Engineer: How does a nanobody grip a patch of helices and loops where exposed backbone and hydrophobic side chains lie among charged residues? The target is chitooligosaccharide deacetylase from Erythrobacteraceae.

Target sequence: MRRVVLNLHGLGEPHDGVEADERPYWLSFEAFDALLSRIAASGEIGRYEWTFDDGNASDLVAARRLAELGIAARFFVLAGRLDQLHYLRRNDLAELRELGMTVGLHGRSHIDWRSCSRAQLIDETIAARAEIASAVGTPVEEVAIPFGAYDRRVLGWLRQCGFTRIHTSDGGALSDPAAPIWNRTSLRSDMAQAELEALLAGRWSPVQRLRQTLGTLHRRHIA

Starting nanobody, numbered sequentially along the chain: QVQLQESGGGLVQAGGSLRLSCAASGTISSLLGIGWYRQAPGKQREWVAGIRNDGIIKYADFVKGRFTISRDNAKNTVFLQMNSLKPEDTAVYYCNRLGWNFRPPRGPWGKGTQVTVSS

Computed backbone of the complex, before any changes:
Amino acid sequence: MRRVVLNLHGLGEPHDGVEADERPYWLSFEAFDALLSRIAASGEIGRYEWTFDDGNASDLVAARRLAELGIAARFFVLAGRLDQLHYLRRNDLAELRELGMTVGLHGRSHIDWRSCSRAQLIDETIAARAEIASAVGTPVEEVAIPFGAYDRRVLGWLRQCGFTRIHTSDGGALSDPAAPIWNRTSLRSDMAQAELEALLAGRWSPVQRLRQTLGTLHRRHIA
Amino acid sequence: QVQLQESGGGLVQAGGSLRLSCAASGTISSLLGIGWYRQAPGKQREWVAGIRNDGIIKYADFVKGRFTISRDNAKNTVFLQMNSLKPEDTAVYYCNRLGWNFRPPRGPWGKGTQVTVSS
């Protein structure tokens, strides 16, 4: 059975700093707990990989709840937002490590990497990676691309940087868990229940699958 | 869920050795780690050893260097090498996901593998 890589963002009420188009990616704590309890009780824990973007302060609450159930997760943080109000502190990264969680890179400032100069890209990836690794006390080997916005240049750059796992937001079930690129499905608070059920079951219509495949090929090979 | 299957138990004389296997079907990257647990007649299930996905290994105090936990990623299998066995080690041995702070998870549990150490 193919795995599904879940991508979450903040939990609770979005704070004033959250952009309007990002607010639907915040789930209530109740919705998160219900999803987590369902998966933990289902005998399907191993079918799901849990990831969180942006380094929101709620990530620590999520990590503690996941750890109580013996479930691993990946937390992709922004170097430029550590220690800021509503975001993880550097000391929180050590707690994530102690819980057995993985800390990964989400860049520095949450900007579109397709538009970055080389100097900006170095700052967003190599420099930010080093800062996060220093704070957490372990190597940072995985990266999640801001906005899921990549092209062939961005993807090639991340490979050159030596990231062993690159997380996209291309959707669909994970086709090859051994591959260095993992497609993820972002959860939204405004999803219809039937849509959520289909996502969790890894069931996408033939049209949706074709659209996703063509978009992925375009992003990886043409742009 | 990840399905875990215990094997390798048996009857052995005190001082002897056994090697238990925990074969995983499915991915273990979704779990914090794998633990070995045991339950003797009339006692509560207790943690024996654990190996986290990040490589951190811990043992219960009663192990006292007699047991070694290891992982073979190619076989997707976690082992418990048990040496210098004592009659007190007689129990059904289970593997499961590693619970928080190395405590036994609530479930689900497999059938386990019986280890019997004769004096």

Analyst: It has to fit the hydrophobic surface while satisfying the polar groups it covers. The structures and binding outcomes here are all computed, with no measured affinities behind them.

Engineer: What do S29N and S30G do in the binder's CDR1?

Analyst: Together they are expected to reduce affinity. In the parent sequence, S29 hydrogen-bonds to target R3 and E49, and S30 makes a backbone hydrogen bond with target A72. The variant has no reliable pose. Asparagine may fit poorly, or glycine may loosen the loop, but the pair cannot separate these explanations.

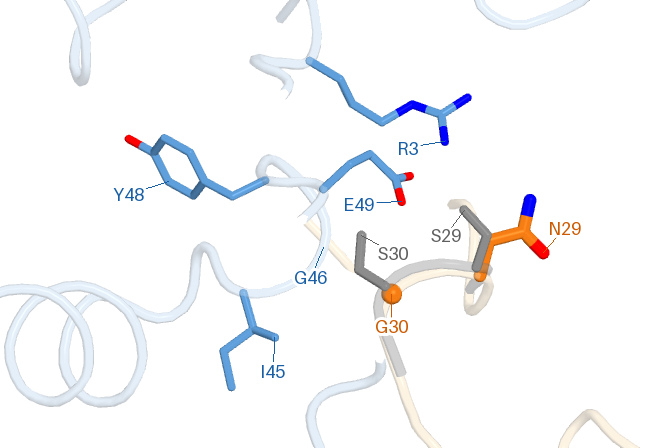
Edits S29N and S30G near target R3, Y48 and E49, with old side chains gray, new ones orange and target residues blue. The close-ups each come from a single predicted structure, whose polar contacts are dashed; the discussion ignores those that don't recur across predictions.

Engineer: How about L32Q in CDR1 with L98M in CDR3?

Analyst: This design is expected to hurt badly, and it cannot be placed with confidence. Binder L32 normally nestles against target A67, G70, I71, A72, G100 and M101, with a backbone hydrogen bond to G70, while binder L98 only grazes G70. A polar amide plausibly suits that largely nonpolar hollow poorly, though the methionine may contribute.

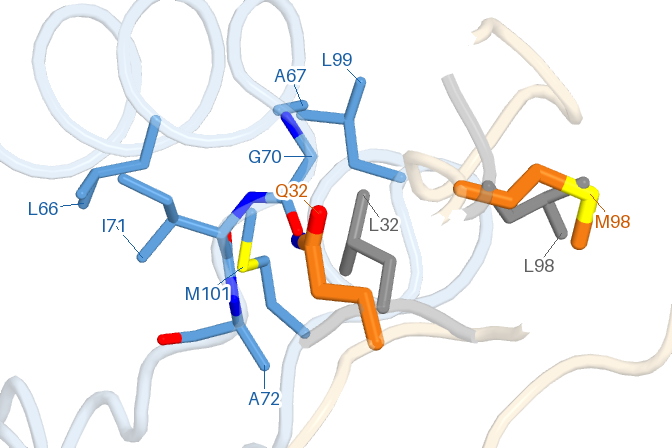
L32Q and L98M laid onto the parent's pose, near target A67, I71 and M101.

Engineer: And L98F alone?

Analyst: A large reduction in affinity is expected, with no dependable pose. The leucine's faint contact with target G70 does not explain this. Perhaps the ring disturbs the binder's own loop arrangement.

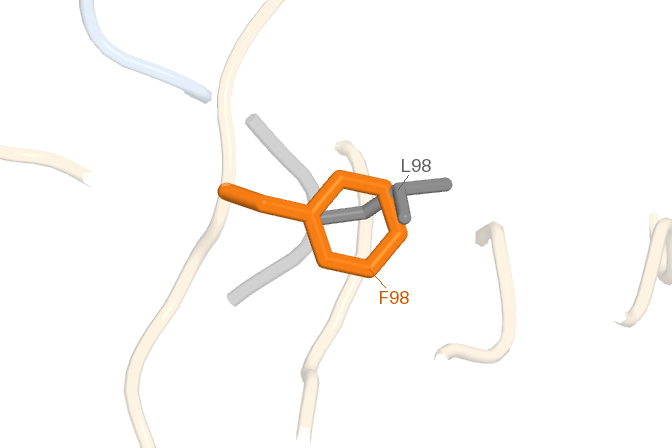
L98F, with no target residue near enough to draw.

Engineer: What about S30Y with R97S, at the base of CDR3?

Analyst: The pair is expected to hurt severely. Besides the S30 backbone bond, the parent sequence has binder R97 resting on target I45 and hydrogen-bonding to the backbone of target L69. The new pose is unresolved. Serine lacks arginine's reach and tyrosine needs more room, so either could be responsible.

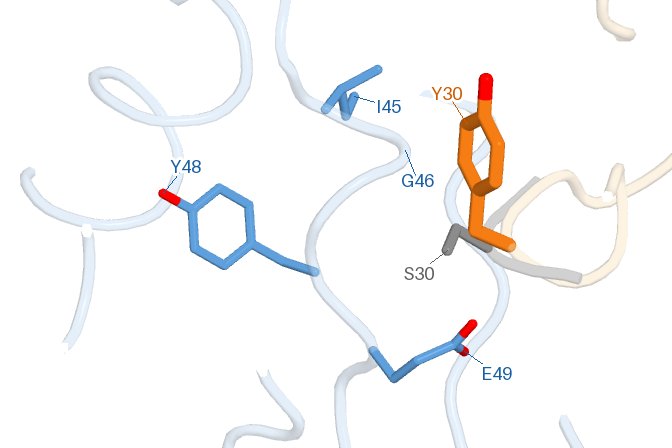
S30Y beside target I45, G46, Y48 and E49.

Engineer: What happens with L31V in CDR1?

Analyst: It is expected to leave affinity about the same. Leucine brushes target I45, G70 and A72, and valine does likewise, adding a light touch on I71. Such marginal contact seems to tolerate a smaller hydrophobic group. The parent sequence stays.

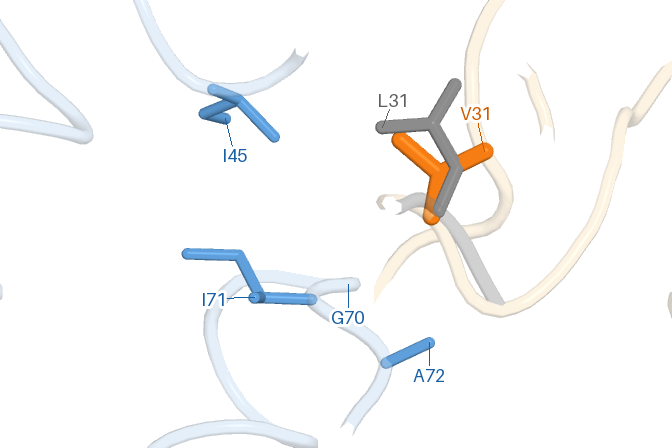
L31V near target I45, G70, I71 and A72.

Engineer: And L31I?

Analyst: That is expected to enhance affinity, and it enters the parent sequence. Isoleucine skims the same three residues as leucine, but binder T27 gains a hydrogen bond to the backbone of target G46. The benefit may come from subtly reshaping CDR1. Branching near the backbone cannot be the whole reason, since valine shares it.

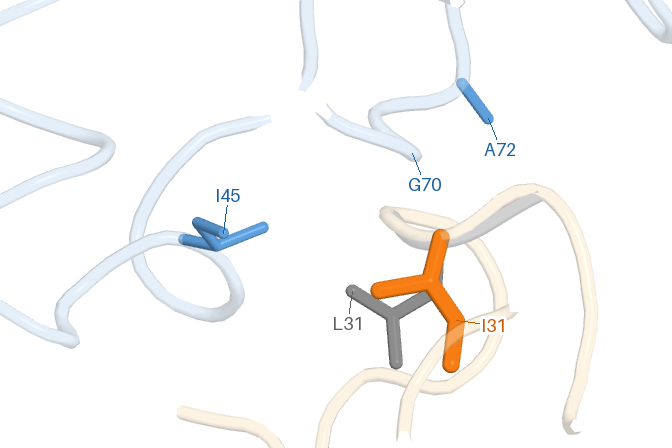
L31I near target I45, G70 and A72.

Engineer: How do S30Y and L32Y fare together?

Analyst: They are expected to reduce affinity sharply, leaving no trustworthy pose. In the parent sequence, S30 lies against target I45 and L32 fills its hollow, and both make backbone hydrogen bonds. Two large rings could keep the main chains apart, though neither edit is isolated.

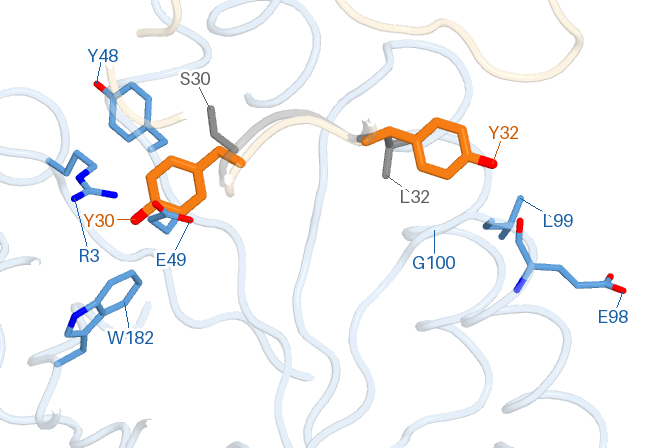
S30Y and L32Y laid onto the parent's pose, near target Y48, E49, L99 and G100.

Engineer: What about I31L with W100Y in CDR3?

Analyst: This combination is expected to hurt. Tyrosine keeps tryptophan's backbone bond to target A67 and its packing on A67 and L99, while trading target E98 for E68. Leucine makes the same light contacts as isoleucine, but binder T27 loses its packing and hydrogen bond with target G46. That mirrors L31I, so the reversal may account for the loss, leaving tyrosine's effect uncertain.

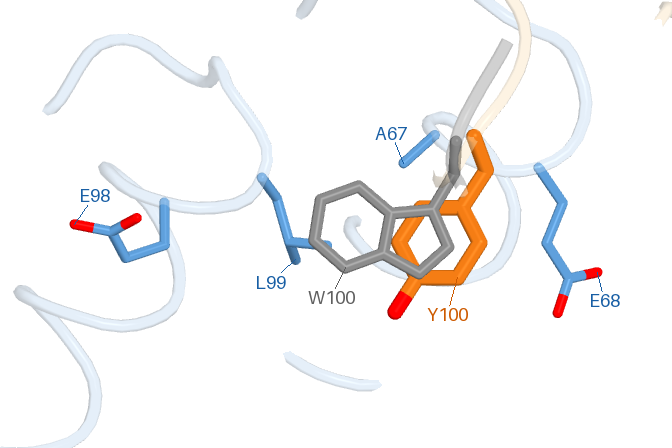
W100Y beside target A67, E68, E98 and L99.

Engineer: What does L32V do by itself?

Analyst: It is expected to hurt greatly. Leucine's broad packing and backbone bond give way to a complex with no settled pose. Valine is still hydrophobic, so this site apparently also needs leucine's length and shape.

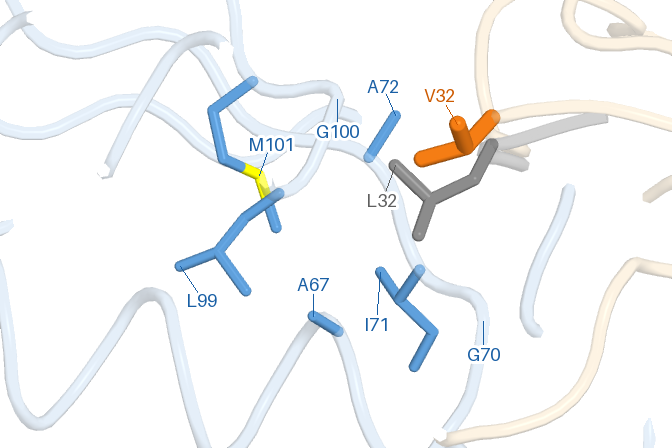
L32V laid onto the parent's pose, near target A67, G70, I71 and M101.

Engineer: And L32T with R97T?

Analyst: Affinity is expected to fall steeply, again without a credible pose. The parent sequence has L32 in its hollow and binder R97 spanning target I45, L69 and G70, bonded to the L69 backbone. Threonine is probably too short for either role, although the separate costs are unknown.

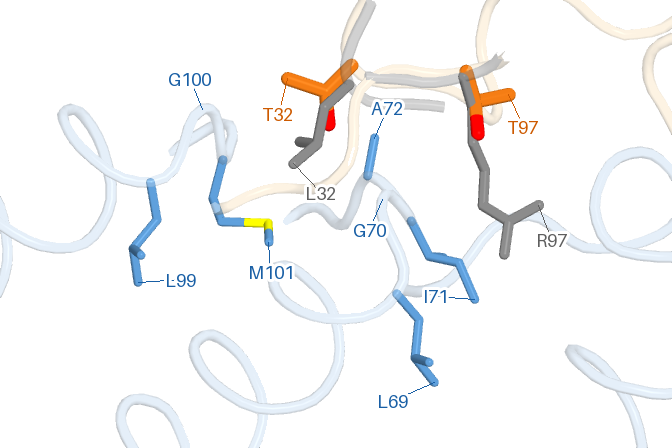
L32T and R97T laid onto the parent's pose, near target L69, G70, I71 and A72.

Engineer: What about W100A?

Analyst: It is expected to help, and it is carried forward. Alanine gives up packing on target E98 and L99 but keeps both the packing and the backbone bond with A67. Binder S30 also gains a hydrogen bond to the backbone of target Y48. The useful contact here seems to lie near the main chain, and removing the ring may let the binder seat better.

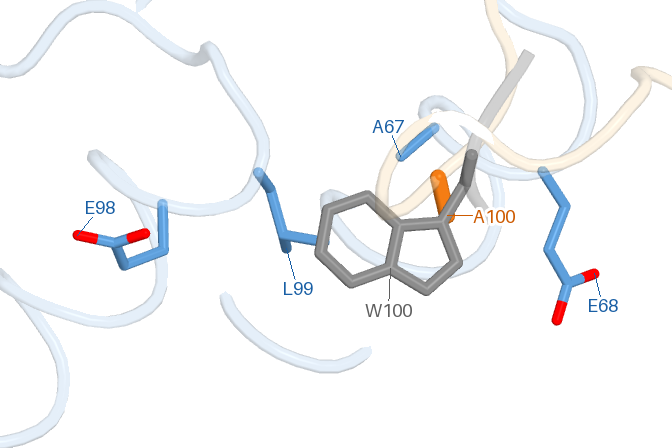
W100A beside target A67, E68, E98 and L99.

Engineer: How about N101H and R106G, both in CDR3?

Analyst: The pair is expected to enhance affinity, so both join the parent sequence. Histidine, like asparagine, only glances off target L99. Arginine lies against target L69, whereas glycine makes no lasting contact. These contacts do not explain the gain, and neither edit can take the credit alone.

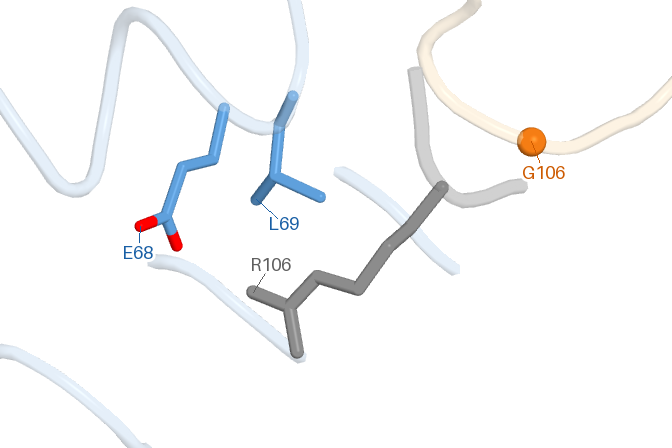
R106G near target E68 and L69.

Engineer: What does G99A do in that loop?

Analyst: This edit is expected to help and is kept. Glycine only skirts target A67, E68 and G70, while alanine packs against L69. Binder P108 also comes to rest on target G43. The methyl group plausibly supplies a small hydrophobic contact while steadying the loop.

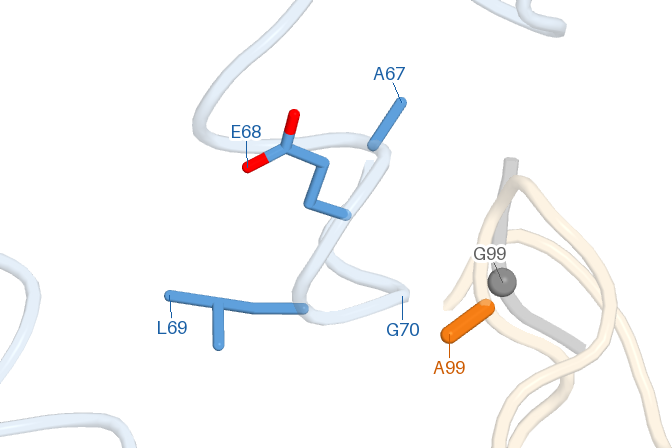
G99A near target A67, E68, L69 and G70.

Engineer: And S29H with L98E?

Analyst: Reduced affinity is expected, so the parent sequence stands. Histidine loses serine's hydrogen bond to target E49 and just brushes A72, although binder S30 picks up a bond to E49. Glutamate grazes target G70 as leucine does. The rearranged bonding or the new charge could be the cost.

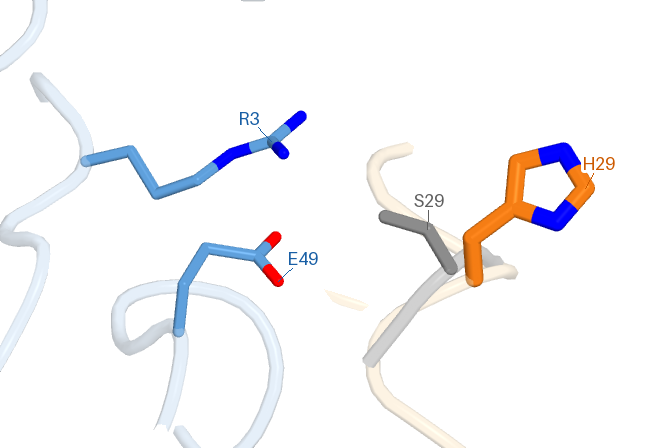
S29H near target R3 and E49.

Engineer: Which design is best overall?

Analyst: The one carrying L31I, G99A, W100A, N101H and R106G. It has a confidently modelled interface and is expected to enhance affinity greatly over the start.

Final sequence: QVQLQESGGGLVQAGGSLRLSCAASGTISSILGIGWYRQAPGKQREWVAGIRNDGIIKYADFVKGRFTISRDNAKNTVFLQMNSLKPEDTAVYYCNRLAAHFRPPGGPWGKGTQVTVSS

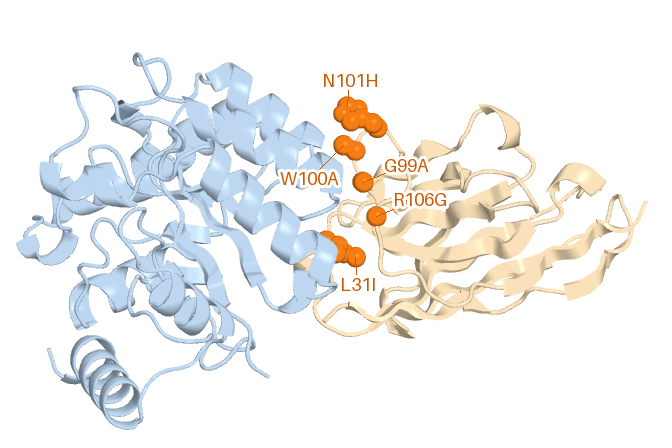
The final complex, with the target pale blue, the binder pale orange and side chains that differ from the start as orange spheres.

Engineer: So what does this target want from a binder?

Analyst: The predictions favor leucine at binder position 32, filling the hollow around target I71 and M101, within a network of hydrogen bonds to the target's backbone. Binder Q1 and T27 bond to G46, S30 to A72, L32 to G70 and A100 to A67. Two long binder arginines reach further backbone groups: R52 in CDR2 at target R97 and E98, and R97 at target L69. Binder S29 offers a small hydroxyl to target E49.

Around that core, they favor isoleucine at binder 31, alanines at 99 and 100, and H101 with G106 as a pair. They disfavor valine at 32 and phenylalanine at 98. Polar or aromatic replacements at 32, swaps of either CDR1 serine and shorter residues at binder 97 also look risky, though that evidence comes only from paired edits.